Scientist: The target is myelin P2 protein from Armadillidium nasatum.

Target sequence: MSKILGSYVLETSHNFDEFMKALGVGLVTRKLANATSPTIIFTEKDGVYNMKTVSTVKSYDISFKIGVEFDELASDGRKCKTTFTKDGDNKLIQVQKAENGKDAKYVREFTDTHLNLSCECDGVECKRTYKRKD

Starting minibinder: DELERELEAMDDIEKVLEVLEYLIQQVQIEIQALSVETEEEEEERRRRRDRRAIRRIIRGARRFARRAARRESGPARRKLRRFARILQRFLHQL

The two are predicted to dock like this:
Amino acid sequence: MSKILGSYVLETSHNFDEFMKALGVGLVTRKLANATSPTIIFTEKDGVYNMKTVSTVKSYDISFKIGVEFDELASDGRKCKTTFTKDGDNKLIQVQKAENGKDAKYVREFTDTHLNLSCECDGVECKRTYKRKD
Amino acid sequence: DELERELEAMDDIEKVLEVLEYLIQQVQIEIQALSVETEEEEEERRRRRDRRAIRRIIRGARRFARRAARRESGPARRKLRRFARILQRFLHQL
């Protein structure tokens, strides 16, 4: 059974400001993003996954099928051709090929207790951990 | 404080005023959202942590606005003083 589904609350964050700078995110948005602790919610129905990121004022969600490229309007405003793939039972890889900006790669490892996120853009790596709520 | 350093590095007072005004708008939204109470202990701890971080941002912006106002005159000084008062009010709301 996949460990992906569920809700995850941000616990730790490392180098997120530098990653956002690499993506071109402005000063105010970076400071506020660093100050808030989002919740990420994964659901699935009939092979379609939904990833919802919720903060106090905004939500952002996307739906996708594993291995199928789709058009993503990223939360930072980049328009991307995006593909999610699985590596093993508990790892989800998201590759963004930006049409008007920088490419990025996100690796999500799911355990019984945590989601461990690695973000990469232009050689800049960020690591964030989320605690499983359910 | 990195926020203060980045603001001080801006050469254009009109850009500084735009950034501060945008920050005030976004902080107001965050304060409103953080005023909602929850009964879940872990979620409330998270909200308390977020409130502390937002307070730090507000204080840094206020310190900068007051310092910048001493260096400016006319409309820019008046706006910076107003921004500082708004930021002080936000600290009371949190």

The structures and binding changes discussed here all come from computational predictions, not measurements.

Should I expect E42Y to boost binding?

Colleague: No, expect essentially no change. In helix 3, the binder's Glu42 forms a salt bridge with the target's Lys133. Tyrosine gives that up and rests against the target's Val9, while the binder's Glu43 takes over the bridge, which may explain the even trade. The starting design remains the parent sequence.

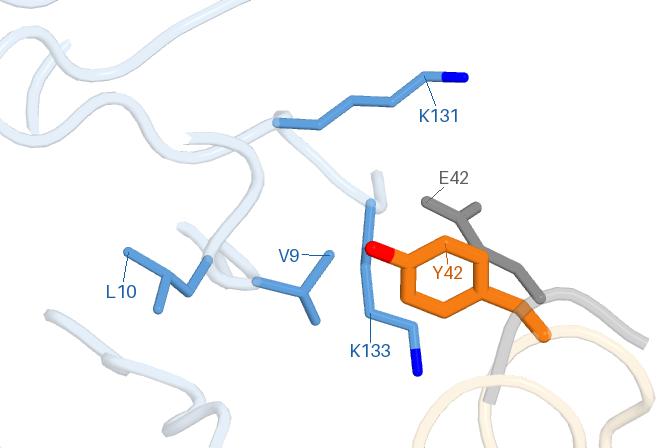
E42Y near the target's Val9 and Lys133, with the old side chain gray, the new one orange and target residues blue. The close-ups each come from a single predicted structure, whose polar contacts are dashed; the text goes by what most predictions agree on, which may be fewer bonds.

Scientist: Would L23R with R47Q be considered affinity-maturing?

Colleague: No, predicted affinity erodes sharply. The binder's Leu23, in helix 2, sits against the target's Val28, and its Arg47, in helix 3, grazes the target's Thr56. The variant has no reliable binding position. A charge on a hydrophobic contact is a plausible cause, but the mutations aren't tested separately.

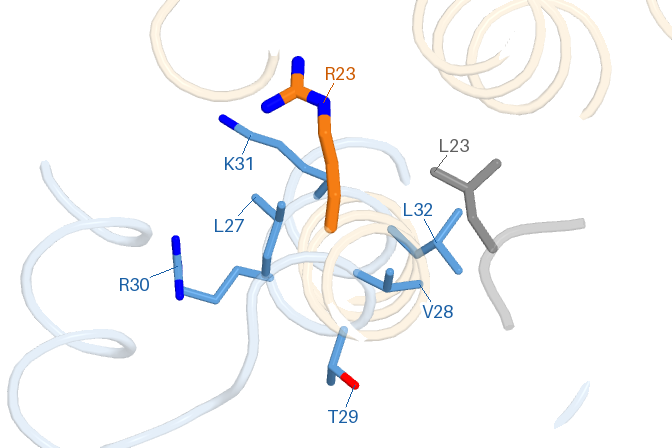
L23R beside the target's Leu27, Val28 and Leu32.

Scientist: Would you expect L7H, V27F and D50M to destabilise the complex?

Colleague: Yes, severe destabilisation is likely, and the model cannot place the binder with confidence. The binder's Leu7 and Val27 only brush the target's Leu27 and Leu32, respectively. Its Asp50 hydrogen-bonds to the target's Ser37, including the backbone. Methionine cannot readily replace those bonds, though any of these mutations could contribute.

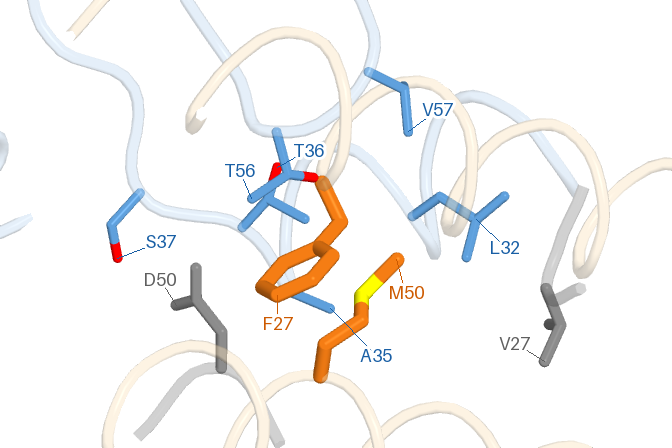
D50M and V27F with the target's Leu32, Thr36 and Ser37.

Scientist: Should L7F alone boost binding?

Colleague: No, expect a decline. The binder's Leu7, in helix 1, lightly touches the target's Leu27, whereas phenylalanine makes no consistent target contact. Losing so slight a contact doesn't really explain the drop.

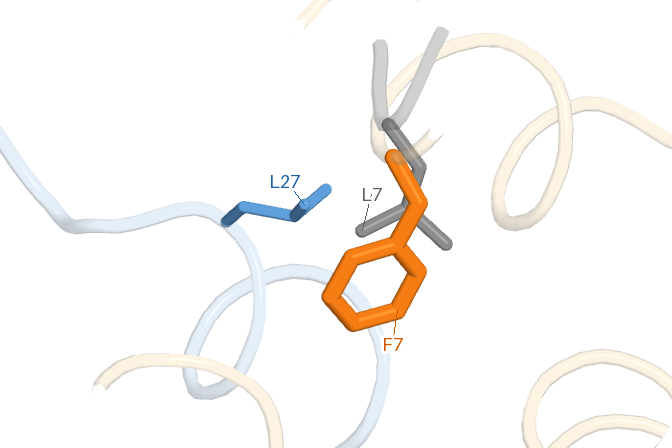
L7F near the target's Leu27.

Scientist: Do L34F, R46M and A53L together mature affinity?

Colleague: No, predicted affinity falls steeply, with no dependable docking arrangement. In the parent sequence, Leu34 meets the target's Thr56, Arg46 lies along its Val9 and Ser37, and Ala53 fits against its Ala35. Larger side chains at binder positions 34 and 53 may crowd the interface, but the blame can't be divided.

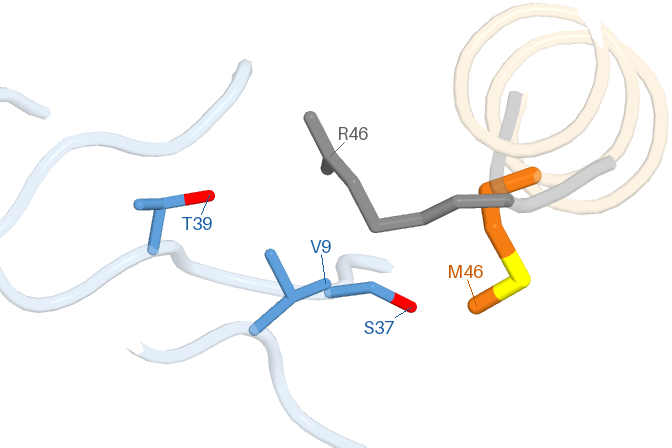
R46M near the target's Val9, Ser37 and Thr39.

Scientist: Would I57Y destabilise the complex?

Colleague: Yes, it is likely destabilised badly. The binder's Ile57, in helix 3, leans on the target's Lys31, whose long carbon chain can partner a hydrophobic residue. With tyrosine, the binder's placement becomes uncertain, suggesting that the bulky ring doesn't fit.

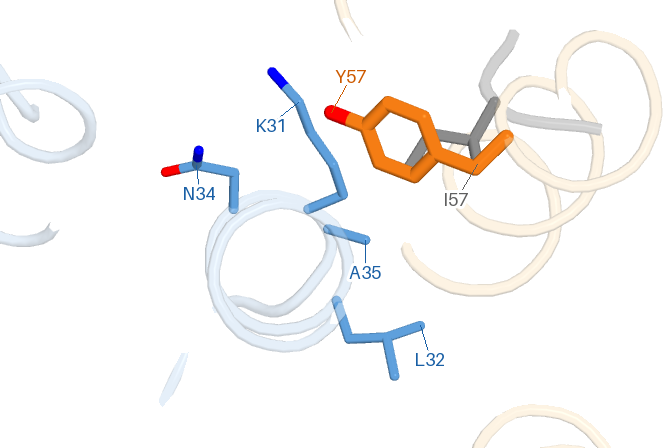
I57Y beside the target's Lys31, Leu32 and Ala35.

Scientist: Should I expect a boost from E6W, R47Q and I54F?

Colleague: No, expect a large decline. The binder's Trp6 still touches the target's Leu27 but loses glutamate's salt bridge to its Arg30. The binder's Gln47 has no steady contact, and its Gln26 leaves the target's Val28. Its Phe54 packs more firmly on the target's Leu32 and Ala35 than isoleucine does, so extra packing in one place doesn't guarantee a better design.

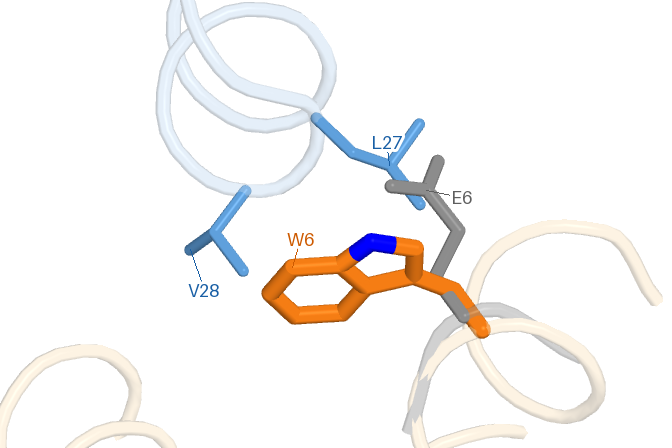
E6W near the target's Leu27 and Val28.

Scientist: Would E2K count as affinity-maturing?

Colleague: Yes, it is predicted to mature affinity, and this design becomes the parent sequence. Near the binder's N-terminus, Glu2 forms salt bridges with the target's Lys21 and Lys31 but also sits near its negatively charged Asp17. Lysine merely grazes Lys31. Relief of the repulsion may help, but the contacts don't fully explain the gain, especially as the binder's Ile29 and Glu30 lose contacts with the target's Val57 and Thr56, respectively.

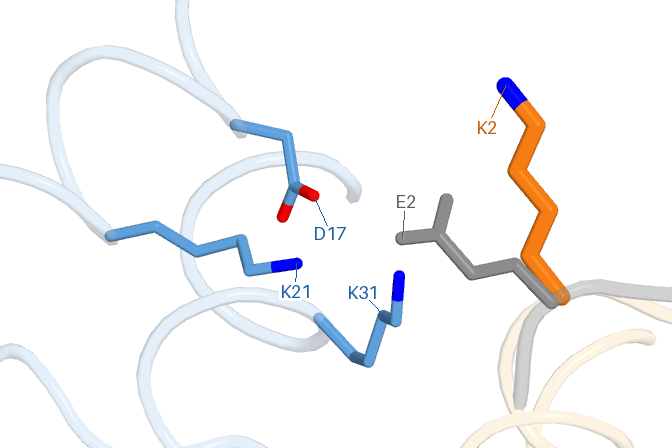
E2K with the target's Asp17, Lys21 and Lys31.

Scientist: Would you expect R59L to destabilise the complex?

Colleague: No, stability likely stays about the same. Neither arginine nor leucine at this helix 3 position of the binder contacts the target consistently. The parent sequence keeps Arg59.

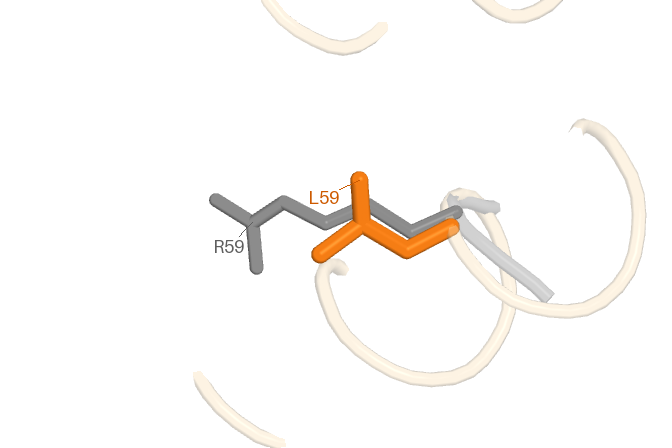
R59L, with no target residue close enough to draw.

Scientist: Is L34G likely to boost binding?

Colleague: No, expect a steep decline. The binder's Leu34, in helix 2, rests on the target's Thr56, and glycine has no side chain to do so. The binder's Leu7, Gln26 and Ala33 also lose their packing on the target's Leu27, Val28 and Thr56, respectively. Glycine favors helices poorly, so the helix itself may loosen.

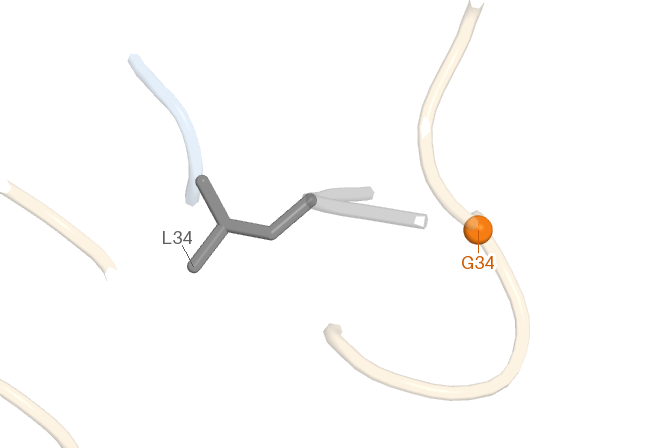
L34G, with no target residue near enough to show.

Scientist: Would L34M with E42D mature affinity?

Colleague: No, predicted affinity erodes. The binder's Met34 fails to keep leucine's contact with the target's Thr56, and its Ala33 comes away from the target's Thr56 and Val57. Its Asp42 just brushes the target's Lys133, as glutamate now does. Together with the glycine result, this hints that leucine's shape matters, though E42D may contribute.

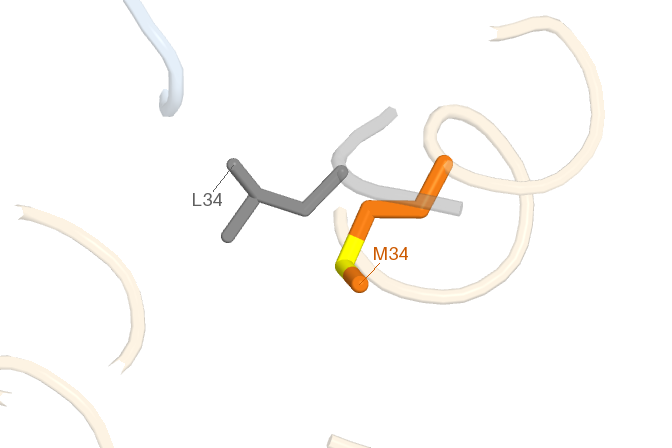
L34M, shown without nearby target residues.

Scientist: Would L3I with E6P destabilise the complex?

Colleague: No, stability is likely about unchanged, and the parent sequence stays. In helix 1, the binder's Ile3 keeps leucine's packing on the target's Leu27 and Lys31. Its Pro6 still touches Leu27, giving up salt bridges to the target's Arg30 and Lys31 but also escaping repulsion from its Asp17. Those effects may cancel, and a helix's first turn often tolerates proline.

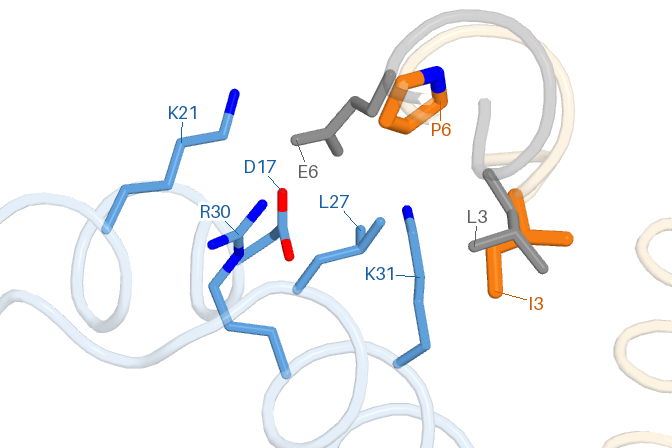
E6P and L3I near the target's Asp17, Leu27, Arg30 and Lys31.

Scientist: Should I expect E6D with A53W to boost binding?

Colleague: No, expect a major decline, with no convincing bound arrangement. Aspartate keeps the charge of the binder's Glu6 but shortens its reach toward the target's Leu27, Arg30 and Lys31. Tryptophan adds great bulk where the binder's Ala53 meets the target's Ala35. Both designs that enlarge Ala53 fare badly, which suggests crowding, but neither isolates it.

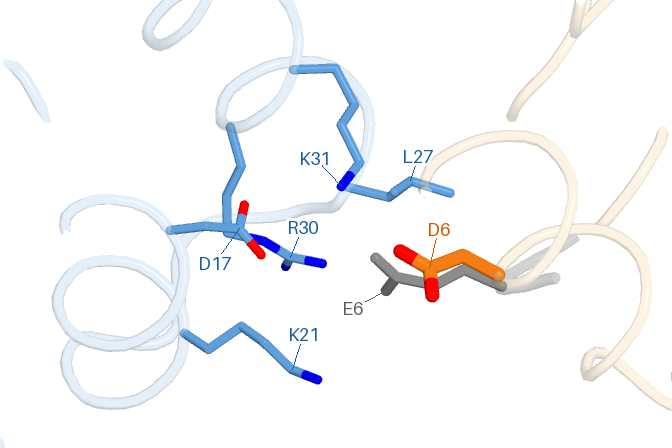
E6D near the target's Leu27, Arg30 and Lys31.

Scientist: Would V19N with D50E be affinity-maturing?

Colleague: Yes, affinity is predicted to mature, and both enter the parent sequence. The binder's Asn19, in helix 2, skims the target's Leu27 and Val28 much as valine does. In helix 3, its Asp50 hydrogen-bonds to the target's Ser37, whereas the longer Glu50 bonds to the Ser37 backbone and Thr56 and lies against Thr36. Linking these target loops may outweigh the loss of the binder's Arg49 bond to Ser37, though neither mutation is tested alone.

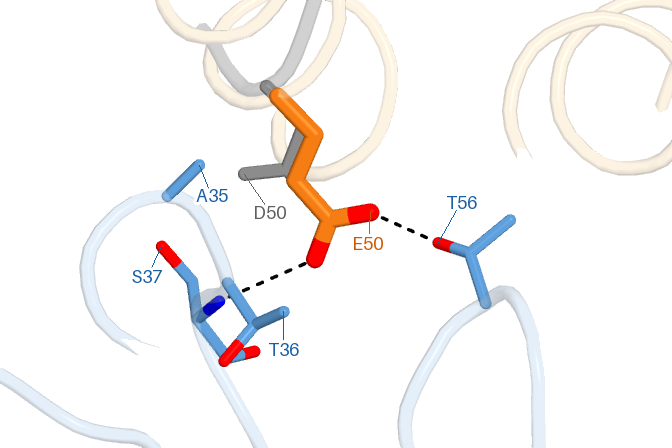
D50E with the target's Thr36, Ser37 and Thr56.

Scientist: Would you expect E6V with I29L to destabilise the complex?

Colleague: Yes, it is likely destabilised greatly, and no binding position is trustworthy. Valine cannot form the salt bridges from the binder's Glu6 to the target's Arg30 and Lys31, and leucine reshapes the binder's Ile29, which sits against the target's Val57. The proline design manages without those bridges, so their loss alone is an incomplete explanation.

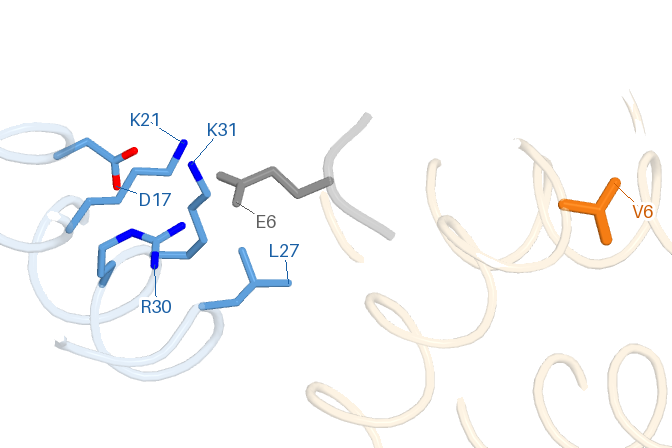
E6V near the target's Leu27, Arg30 and Lys31.

Scientist: Should M10I, Y22E and E30M boost binding?

Colleague: Yes, a boost is likely, and all three join the parent sequence. The binder's Ile10 grazes the target's Leu27, as methionine does. Its Glu22 retains tyrosine's contact with the target's Val28 and adds a hydrogen bond to Thr29. Its Met30 covers the target's Thr56 and Val57, where glutamate touches only Val57, and a nonpolar chain plausibly suits their methyl groups. The binder's Gln26 and Glu43 also gain bonds to the target's Thr29 and Thr39, respectively, while its Glu6 moves away from the target's Asp17 and Arg30. The credit belongs to the set.

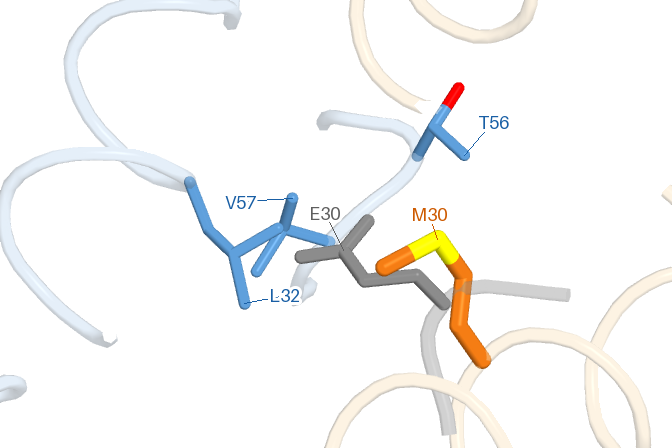
E30M with the target's Leu32, Thr56 and Val57.

Scientist: Would E22W with E50H mature affinity?

Colleague: No, predicted affinity erodes heavily, and the binder has no clear placement. The binder's Glu22 bonds to the target's Thr29, and its Glu50 to the target's Ser37 and Thr56. Both mutations replace a flexible hydrogen-bond acceptor with a rigid ring, which probably cannot reproduce that geometry.

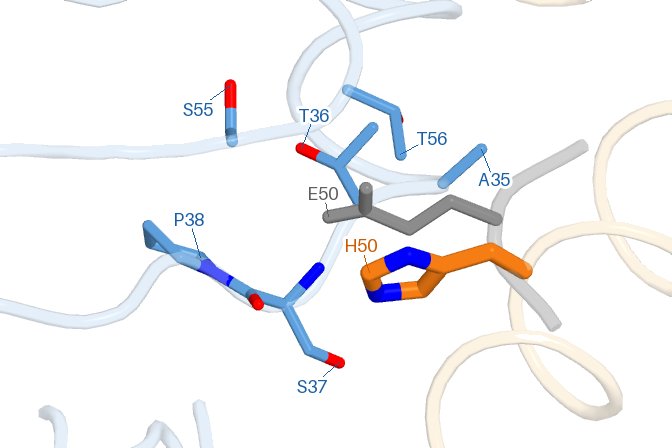
E50H among the target's Thr36, Ser37, Ser55 and Thr56.

Scientist: Would E22Q, R47F and R51K destabilise the complex?

Colleague: Yes, it is likely destabilised. The binder's Gln22 stays on the target's Val28, but both it and the binder's Gln26 lack the parent's bonds to the target's Thr29. The binder's Arg47 now bonds to the backbone of the target's Ser37 and Val54 and lies along Ser55, all of which phenylalanine loses. Its Lys51 also drops arginine's faint contact with the target's Thr56. The lost hydrogen bonds are a plausible cause.

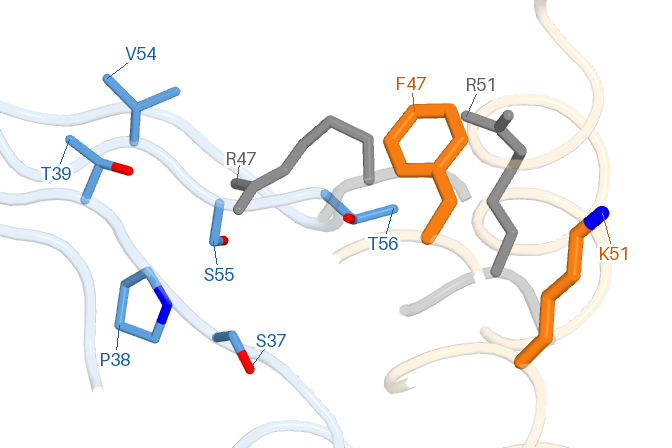
R47F and R51K near the target's Ser37, Val54, Ser55 and Thr56.

Scientist: Which design is best overall?

Colleague: The one carrying E2K, M10I, V19N, Y22E, E30M and D50E. It is predicted to bind far better than the starting design, with a confidently modelled interface.

Final sequence: DKLERELEAIDDIEKVLENLEELIQQVQIMIQALSVETEEEEEERRRRRERRAIRRIIRGARRFARRAARRESGPARRKLRRFARILQRFLHQL

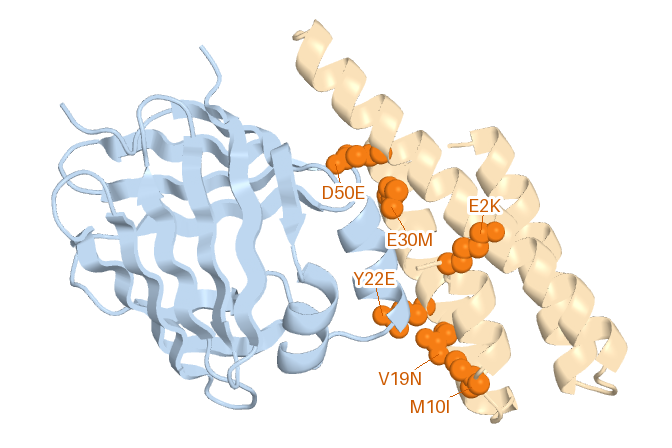
The final complex, with the target pale blue, the binder pale orange and side chains that differ from the start as orange spheres.

Scientist: What does this target want from a binder?

Colleague: The predictions favor aliphatic side chains on its hydrophobic surfaces: the binder's Leu3 or isoleucine on the target's Leu27 and Lys31, Leu23 on its Val28 and Leu32, Met30 on its Thr56 and Val57, and Ile54 on its Leu32 and Thr56.

They also favor polar side chains with enough reach. The binder's Glu50 and Arg47 engage the target around Ser37 and from Val54 to Thr56, while its Glu22 and Gln26 bond to the target's Thr29. At the edges, the binder's Glu6 and Glu40 pair with the target's Lys31 and Lys133, respectively, and lysine is preferred to glutamate at binder position 2.

The predictions argue against phenylalanine at binder position 7, glycine at 34 and tyrosine at 57. More tentatively, since those mutations come in groups, they discourage a charge at 23, bulk at 53, and rings in place of the hydrogen-bonding residues at 22, 47 and 50.